# Editing a minibinder against an NlpC/P60 family protein

The target is an NlpC/P60 family protein from Phocaeicola coprophilus.

Target sequence: MKYVYLFLLLIITLPAMANNKVSGEDIVQKATQYSGIRYTPGGSNPKRGFDCSGFVSYVFRKLDISVPRSSASLFCKDKQVSDYKDLHLGDLVFFSGSRISNKIGHVGIVVSVNNETGEFSFIHAARQGVTVSSSTEDYYSKRLLYACRSPHKCNSDTPSASTRQQG

Starting binder: MRFDSFNEFIQELLRLQQQGVKNRRVKFYVRRKNSDGNYERFYSEFEFDSRGRPRLVDYYEYQ

Predicted starting complex, target first:
Amino acid sequence: MKYVYLFLLLIITLPAMANNKVSGEDIVQKATQYSGIRYTPGGSNPKRGFDCSGFVSYVFRKLDISVPRSSASLFCKDKQVSDYKDLHLGDLVFFSGSRISNKIGHVGIVVSVNNETGEFSFIHAARQGVTVSSSTEDYYSKRLLYACRSPHKCNSDTPSASTRQQG
Amino acid sequence: MRFDSFNEFIQELLRLQQQGVKNRRVKFYVRRKNSDGNYERFYSEFEFDSRGRPRLVDYYEYQ
Repeated sequence: MKYVYLFLLLIITLPAMANNKVSGEDIVQKATQYSGIRYTPGGSNPKRGFDCSGFVSYVFRKLDISVPRSSASLFCKDKQVSDYKDLHLGDLVFFSGSRISNKIGHVGIVVSVNNETGEFSFIHAARQGVTVSSSTEDYYSKRLLYACRSPHKCNSDTPSASTRQQG
Repeated sequence: MRFDSFNEFIQELLRLQQQGVKNRRVKFYVRRKNSDGNYERFYSEFEFDSRGRPRLVDYYEYQ
């Protein structure tokens, strides 16, 4: 009886530690689990399929991070990444839609970065399904608008403490 | 295939997709450093369908 309690305590502590901090690799690892899921306009779960922002919001929700549903609402101006060389895994990248314009119409999650060049790859719900694409593809290079730090880093509601002046 | 960084694993997945690999299963053994600073190892098996799209078909942590 005593050793059953000890075993259960050890199991409980391990999962709790893992769930308190979400890294960019955790985000990317979660996102790749949905590779190949079909595109569905308005879709927000893997059974129905995903649209671009439905995929992103679902991935973060599975990591216990609440985020807005639309691609435009996912953009966090306060956490904008202005130099693509400074992208991190799990950051969000925003594109115009099918027409080249200045309006956000598509979103993806950064899965790799060349920090010397600013070239990156991203996972997203494209017309062919959830897939990894490169920033160097002509279609995406012409439509790239913005990047922002991942919602985990954007939605971390401890920023007042980190910006407070201490005398 | 064996990778000692998550980034290298993703780059290989993209390369296989760009090469047009089809109707194949590819096995990845990935070591990554977790948020605690410890190394973890993951098995990922992807199936490239008839259109060359990778889909995750098996996944587990291993020693």

All structures and outcomes here are computed predictions, and none has been measured in the lab.

## 1. S to Q at position 44

The binder's S44 sits on strand 3 and makes no consistent contact with the target. With Q in its place, the modelled interaction gets weaker.

The longer side chain only grazes the target's T32, and the contacts don't explain the decline. The starting binder remains the parent sequence, the one on which the next edit is made.

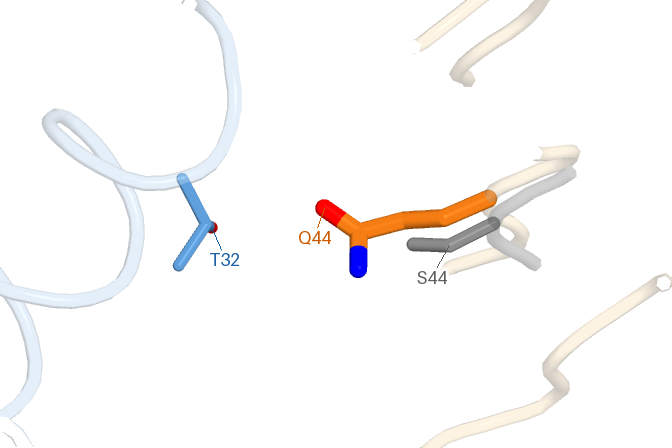
S to Q at position 44 near the target's T32, with the old side chain in gray, the new one in orange and target residues in blue. Only one of the repeated predictions is pictured each time, with dashes for its possible hydrogen bonds; the text goes by what most predictions agree on, which may be fewer bonds.

## 2. Q to K at position 17

On the binder's helix, Q17 hydrogen bonds to the backbone of the target's V132. The predicted effect of switching to K is positive.

K17 keeps that bond and adds one to the target's T131. Elsewhere, the binder's L14 picks up the target's S133, while the binder's F6 stops resting against the target's E25. Lysine's longer, flexible chain probably lets it donate hydrogen bonds to both neighbors on this target strand. K17 joins the parent sequence.

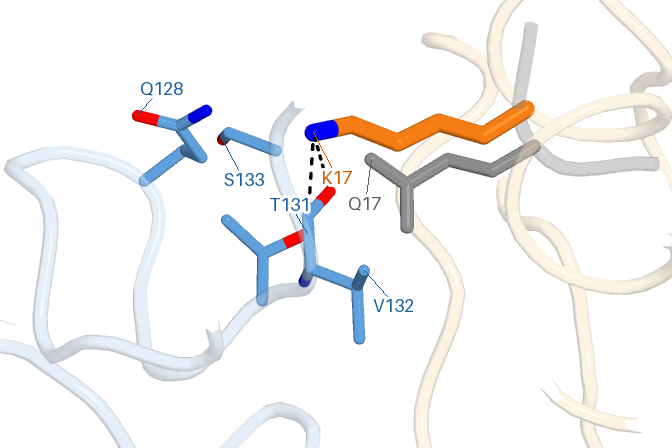
Q to K at position 17, with the target's Q128, T131, V132 and S133.

## 3. R to K at position 53

R53, on the binder's strand 4, lies against Q128 in a target loop. This candidate replaces it with K and is far inferior by the score.

No reliable binding arrangement emerges, so there are no new contacts to read. Both residues are positive, which suggests that charge alone is not enough here. Arginine's broad, flat guanidinium group may offer a packing surface that lysine's small tip lacks. R53 stays.

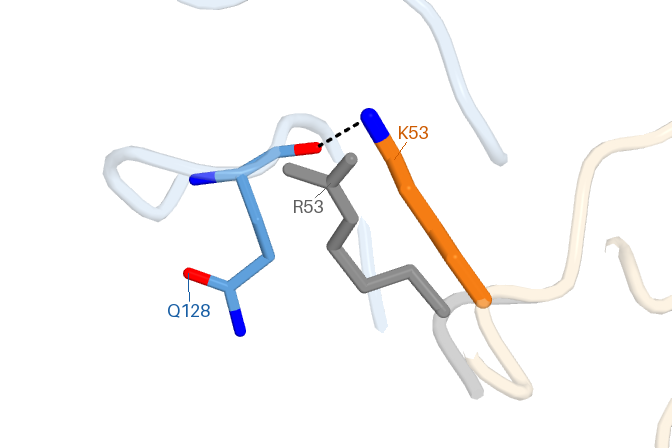
R to K at position 53, beside the target's Q128.

## 4. Y to N at position 59

Further along strand 4, the binder's Y59 hydrogen bonds to Q29 and Q33 on a target helix and also leans against the latter. An edit to N is predicted to be harmful.

N59 only brushes the target's Q33, and the binder's F6 loses its packing against the target's V28. Asparagine can form hydrogen bonds, but it is probably too short to reach these partners, and it has no ring to pack with. The edit is dropped.

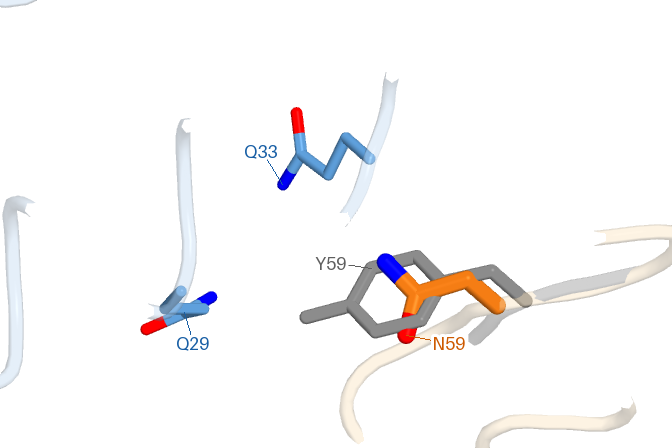
Y to N at position 59, with the target's Q29 and Q33.

## 5. Y to D at position 59

The same binder tyrosine, bonded to the target's Q29 and Q33, now becomes D. The modelled interaction gets much weaker.

The binder can no longer be placed with confidence. Aspartate shares asparagine's short reach and adds a negative charge, which may be costly to pull out of water without a good partner. The parent sequence keeps Y59.

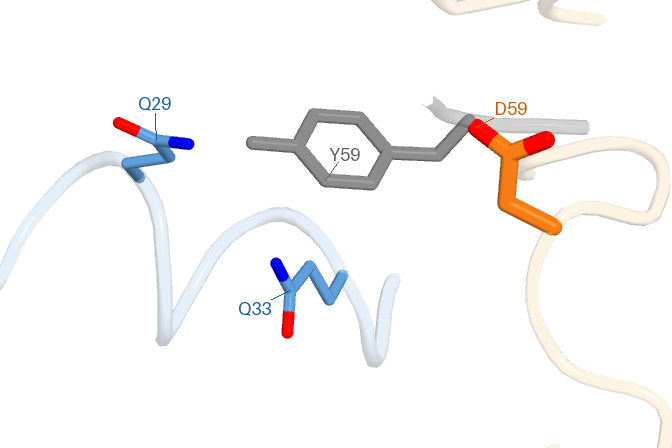
Y to D at position 59, with the target's Q29 and Q33.

## 6. R to Y at position 53

This candidate puts Y in place of the binder's R53, which rests on the target's Q128. The predicted effect is about neutral.

Y53 settles against the same glutamine. Since neutral tyrosine can stand in for arginine while positive lysine cannot, a large side chain with a flat face seems to matter more than charge. With no clear gain, R53 is retained.

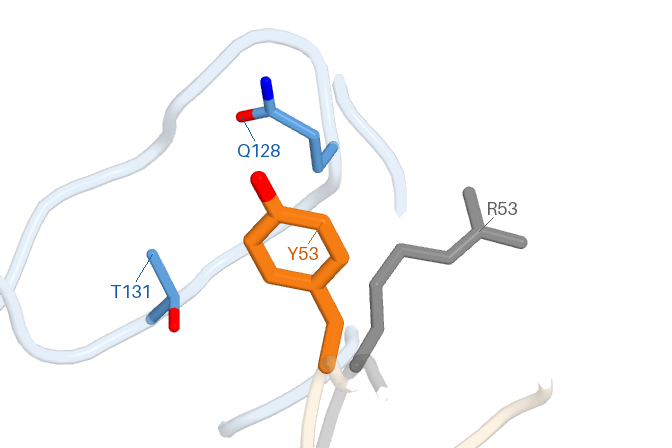
R to Y at position 53, with the target's Q128 and T131.

## 7. N to Q at position 7

Early in the binder's helix, N7 makes only glancing contact with the target's S112. Lengthening it to Q is computed to be favorable.

Q7 packs against the target's S112 and hydrogen bonds to the backbone of its neighbor V113. The binder's F9 also gains contact with the target's T32, as does the binder's I10 with the target's V132. The extra methylene likely lets the amide reach the target strand while the helix sits more comfortably. Q7 is carried forward alongside K17.

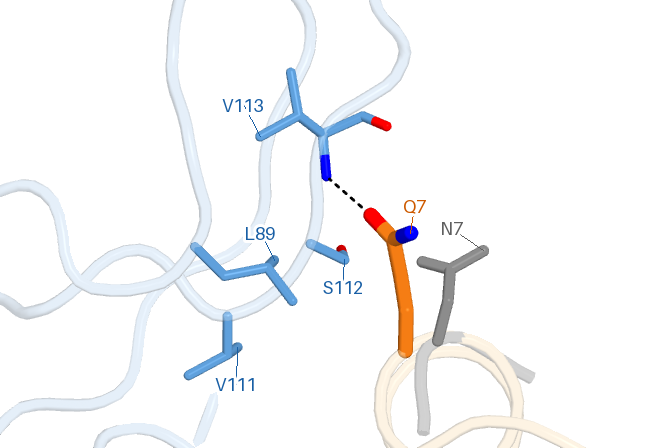
N to Q at position 7, with the target's L89, V111, S112 and V113.

## 8. I to Q at position 10

I10, on the binder's helix, nestles against the target's V111 and V132. Replacing it with Q is predicted to be very harmful.

The candidate has no dependable pose on the target. Valine side chains offer nothing for an amide to bond with, so the likely problem is trading hydrophobic packing for an unsatisfied polar group. The parent sequence is unchanged.

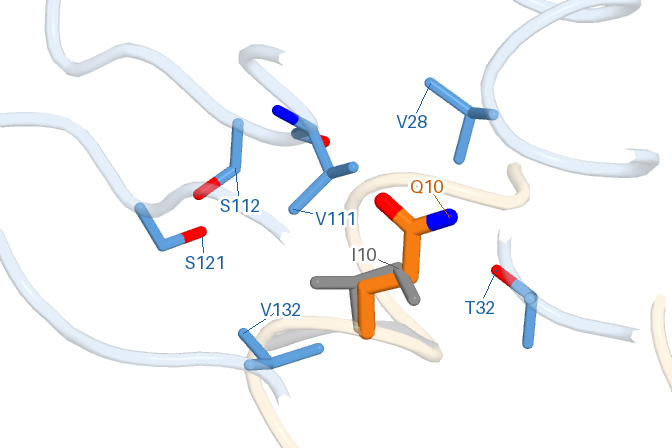
I to Q at position 10, laid onto the parent sequence's pose, with target residues including V28, T32, V111 and V132.

## 9. L to T at position 14

One helical turn along, the binder's L14 lies across the target strand at V132, S133 and S134. With T here, the predicted effect is strongly negative.

T14 only skims the target's S121 and V132. The binder's Q7 gains contact with the target's L89, but that does not compensate. Threonine is probably too short to cover the strand, and its beta-branched shape is also less suited to a helix. L14 stays.

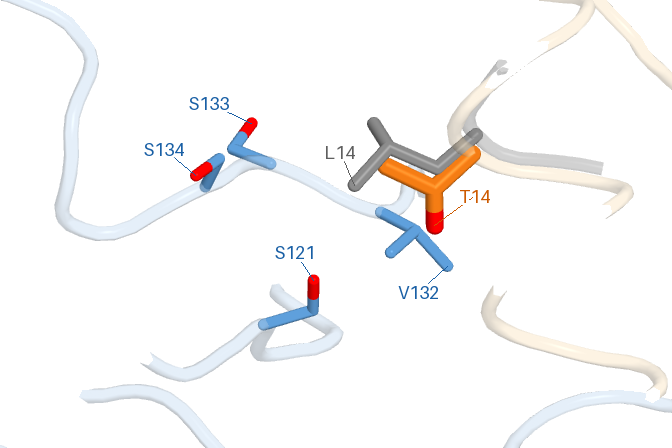
L to T at position 14, with the target's S121, V132, S133 and S134.

## 10. L to E at position 14

Here E replaces the binder's L14 and its packing along the target's V132 to S134. The edit is computed to be highly unfavorable.

The binder's placement becomes too uncertain to assign contacts. Glutamate is longer than threonine and comfortable in a helix, so those properties alone seem insufficient. Taken together, both edits suggest a need for nonpolar bulk, and the parent sequence holds on to L14.

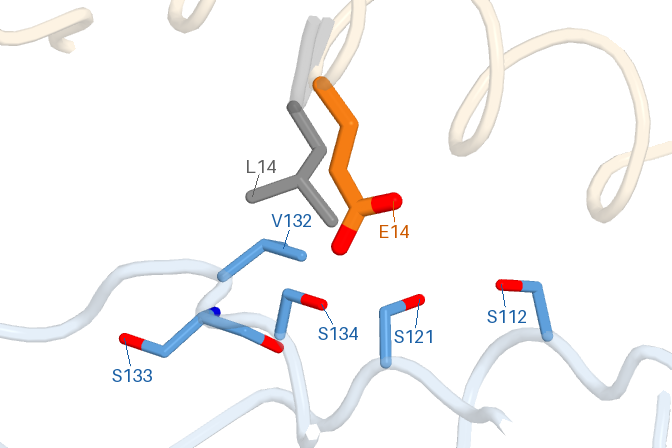
L to E at position 14, with target residues including V132, S133 and S134.

## 11. R to H at position 55

The binder's R55, on strand 4, rests against G36 in a target loop. When it becomes H, the modelled interaction gets much weaker.

H55 makes only faint contact with the target's G36 and Q128. Next door, the binder's L56 gains packing against the target's S35 but loses its backbone-to-backbone hydrogen bond with that residue. Arginine's long side chain may help hold the strand where the two backbones can pair. The edit is discarded.

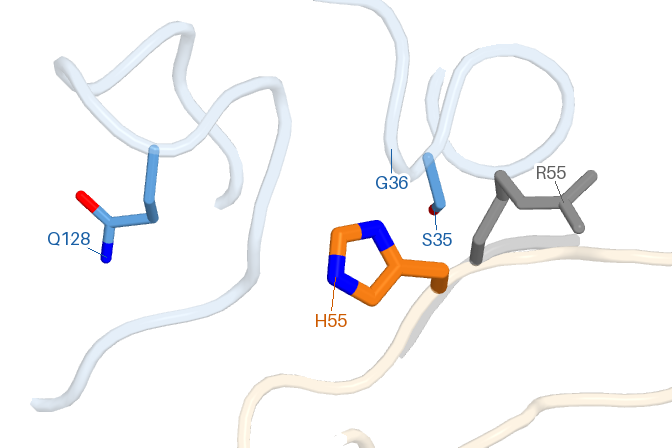
R to H at position 55, with the target's S35, G36 and Q128.

## 12. Q to F at position 7

The binder's Q7 touches the target's S112 and bonds to the target backbone at V113. A candidate with F here is far inferior by the score.

F7 still lies against the target's S112, but its ring cannot make the backbone hydrogen bond. The binder's F9 and I10 lose their contacts with the target's T32 and V132, respectively, although the binder's Q11 gains a bond to the target's S112. A rigid, bulky ring likely removes a polar anchor and unsettles the helix. Q7 remains.

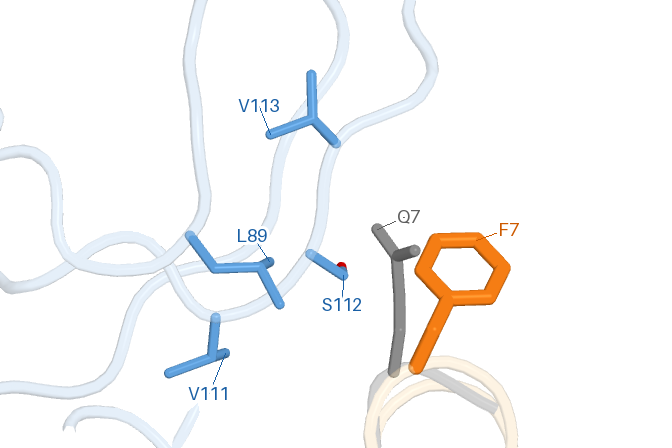
Q to F at position 7, with the target's L89, V111, S112 and V113.

## 13. I to F at position 10

The binder's I10, seated on the target's V111 and V132, is edited to F. The modelled interaction gets stronger.

F10 keeps both valines and extends to the target's T32 and I123. The binder's Q7, L13 and R32 add packing against the target's L89, V132 and D26, respectively, while R32 gives up a hydrogen bond to the target's Q29. This largely hydrophobic patch apparently has room that isoleucine leaves empty, and its nonpolar character would also account for the result with glutamine. F10 enters the parent sequence with Q7 and K17.

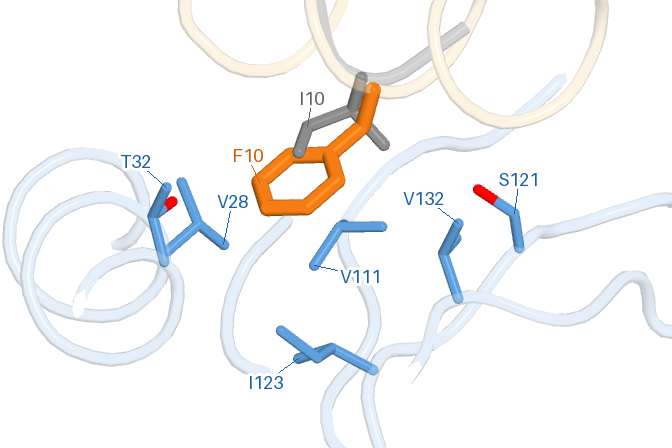
I to F at position 10, with target residues including T32, V111, I123 and V132.

## 14. Q to N at position 7

The binder's Q7 now touches the target's L89 and S112 and bonds to the target backbone at V113. Returning it to N, with F10 present, is computed to be unfavorable.

N7 keeps all of those contacts, including the hydrogen bond. The losses appear along the helix, where the binder's F10 leaves the target's I123 and the binder's L13 leaves the target's V132. The shorter amide may reach its partner only by shifting the helix, so glutamine's advantage probably lies in spacing. Q7 is kept.

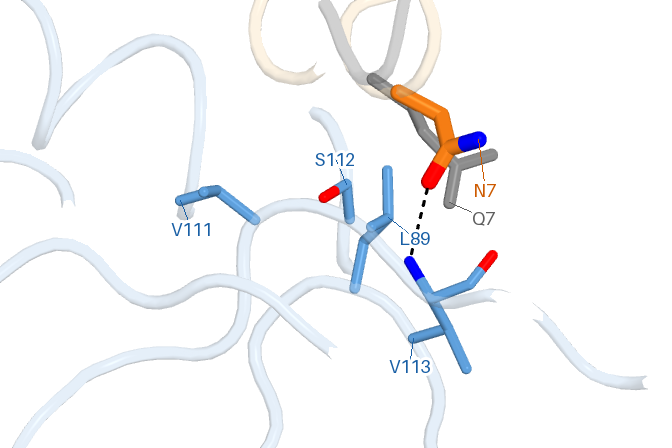
Q to N at position 7, with the target's L89, V111, S112 and V113.

## 15. R to H at position 55, with F10

In the current parent sequence, the binder's R55 only brushes the target's S35 and G36. The edit to H is again predicted to be harmful, though less severely than in candidate 11.

H55 retains just a light touch on the target's G36. So small a change in contacts does not really explain the result. R55 stays in place.

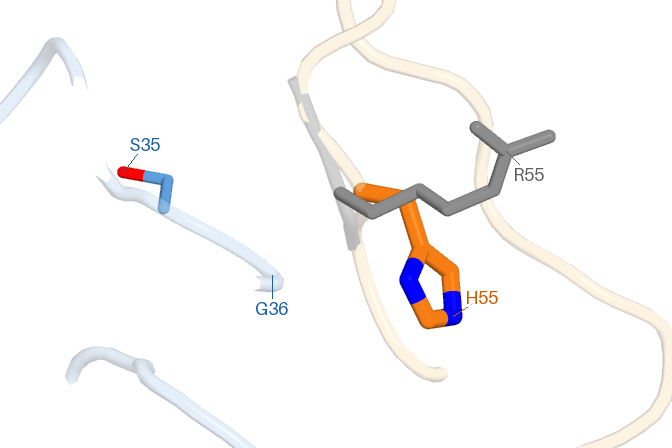
R to H at position 55, with the target's S35 and G36.

## 16. F to V at position 3

F3 belongs to the binder's strand 1 and has no lasting contact with the target. Shrinking it to V is predicted to be harmless, with no clear benefit.

V3 also stays off the target. The binder's R32 regains its bond to the target's Q29, while the binder's F6 and L56 lose packing against the target's V28 and S35, respectively. These indirect changes may roughly cancel. The parent sequence keeps F3.

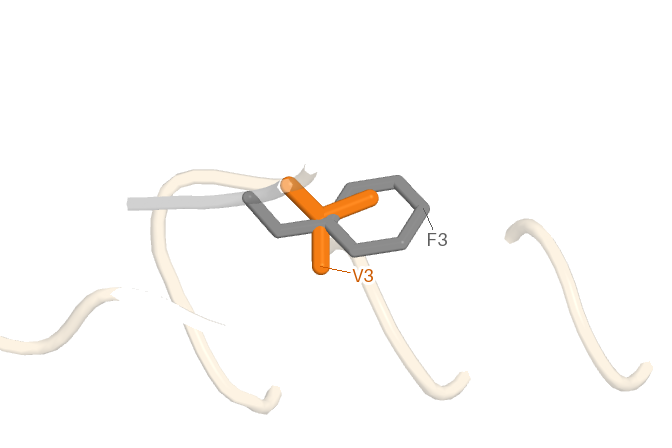
F to V at position 3, with no target residue close enough to draw.

## 17. Q to E at position 11

Q11, on the binder's helix, hydrogen bonds to the target's S112. The candidate with E is about level with the parent sequence by the score.

E11 bonds to the same serine. The two side chains have similar reach and can both accept a hydrogen bond from a hydroxyl, which probably explains why the added charge matters little. Q11 is retained.

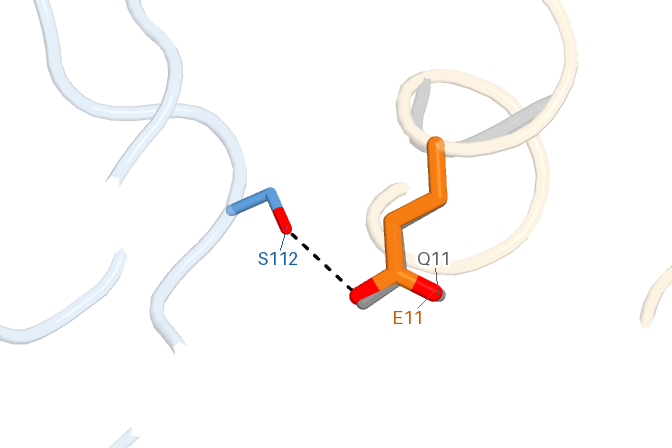
Q to E at position 11, beside the target's S112.

## 18. Q to A at position 19

Late in the binder's helix, Q19 has no regular partner on the target. Trimming it to A leaves the modelled interaction essentially unchanged.

A19 has no such partner either. Alanine suits a helix, so the edit likely disturbs neither the fold nor the interface. It is not carried forward.

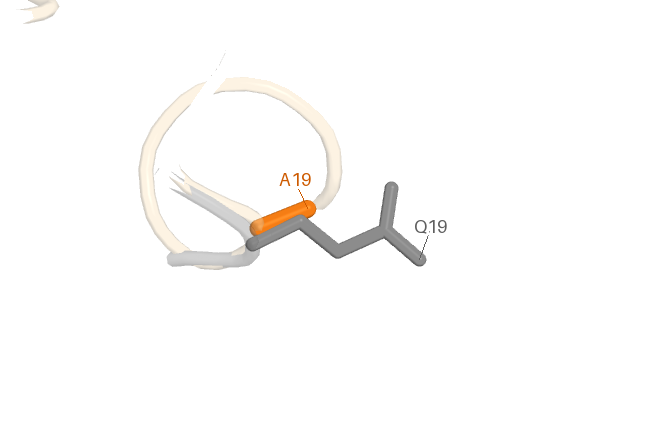
Q to A at position 19, with no target residue close enough to draw.

## The resulting design

The best design overall is candidate 13, which carries N to Q at position 7, I to F at position 10 and Q to K at position 17. It is far superior to the starting binder by the score, and its interface is predicted with confidence.

Final binder: MRFDSFQEFFQELLRLKQQGVKNRRVKFYVRRKNSDGNYERFYSEFEFDSRGRPRLVDYYEYQ

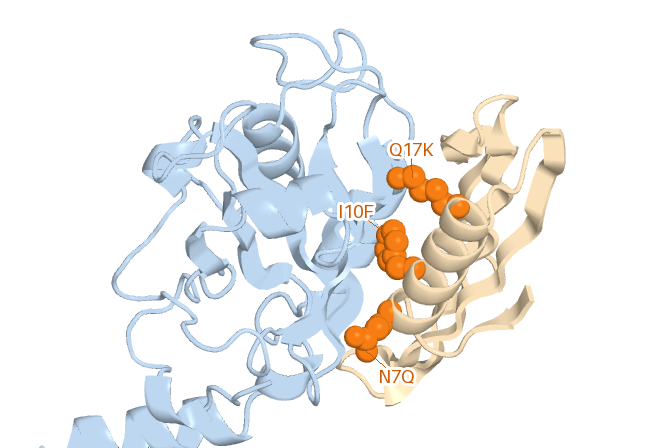
The whole final complex, with the target in pale blue, the binder in pale orange and the side chains that differ from the start as orange spheres.

## What this target wants from a binder

The predictions favor a helix with a hydrophobic center and polar anchors on either side. At the center, binder position 10 does best with an aromatic ring spanning the target's T32, V111, I123 and V132, and position 14 with leucine along the target's V132 to S134. The favored anchors are glutamine at position 7, reaching the target backbone at V113, and lysine at position 17, bonding to the target's T131 and V132.

On the binder's strand 4, the predictions favor a large side chain with a flat face, R or Y, at position 53 against the target's Q128. They also favor arginine at position 55, beside the backbone bond between the binder's L56 and the target's S35, and tyrosine at position 59 to reach the target's Q29 and Q33.

The models argue against polar or charged replacements at binder positions 10 and 14, a shorter amide or a phenyl ring at 7, lysine at 53, histidine at 55 and short polar side chains at 59. They tolerate V at 3, E at 11 and A at 19, each tried separately, but none brings a clear predicted gain.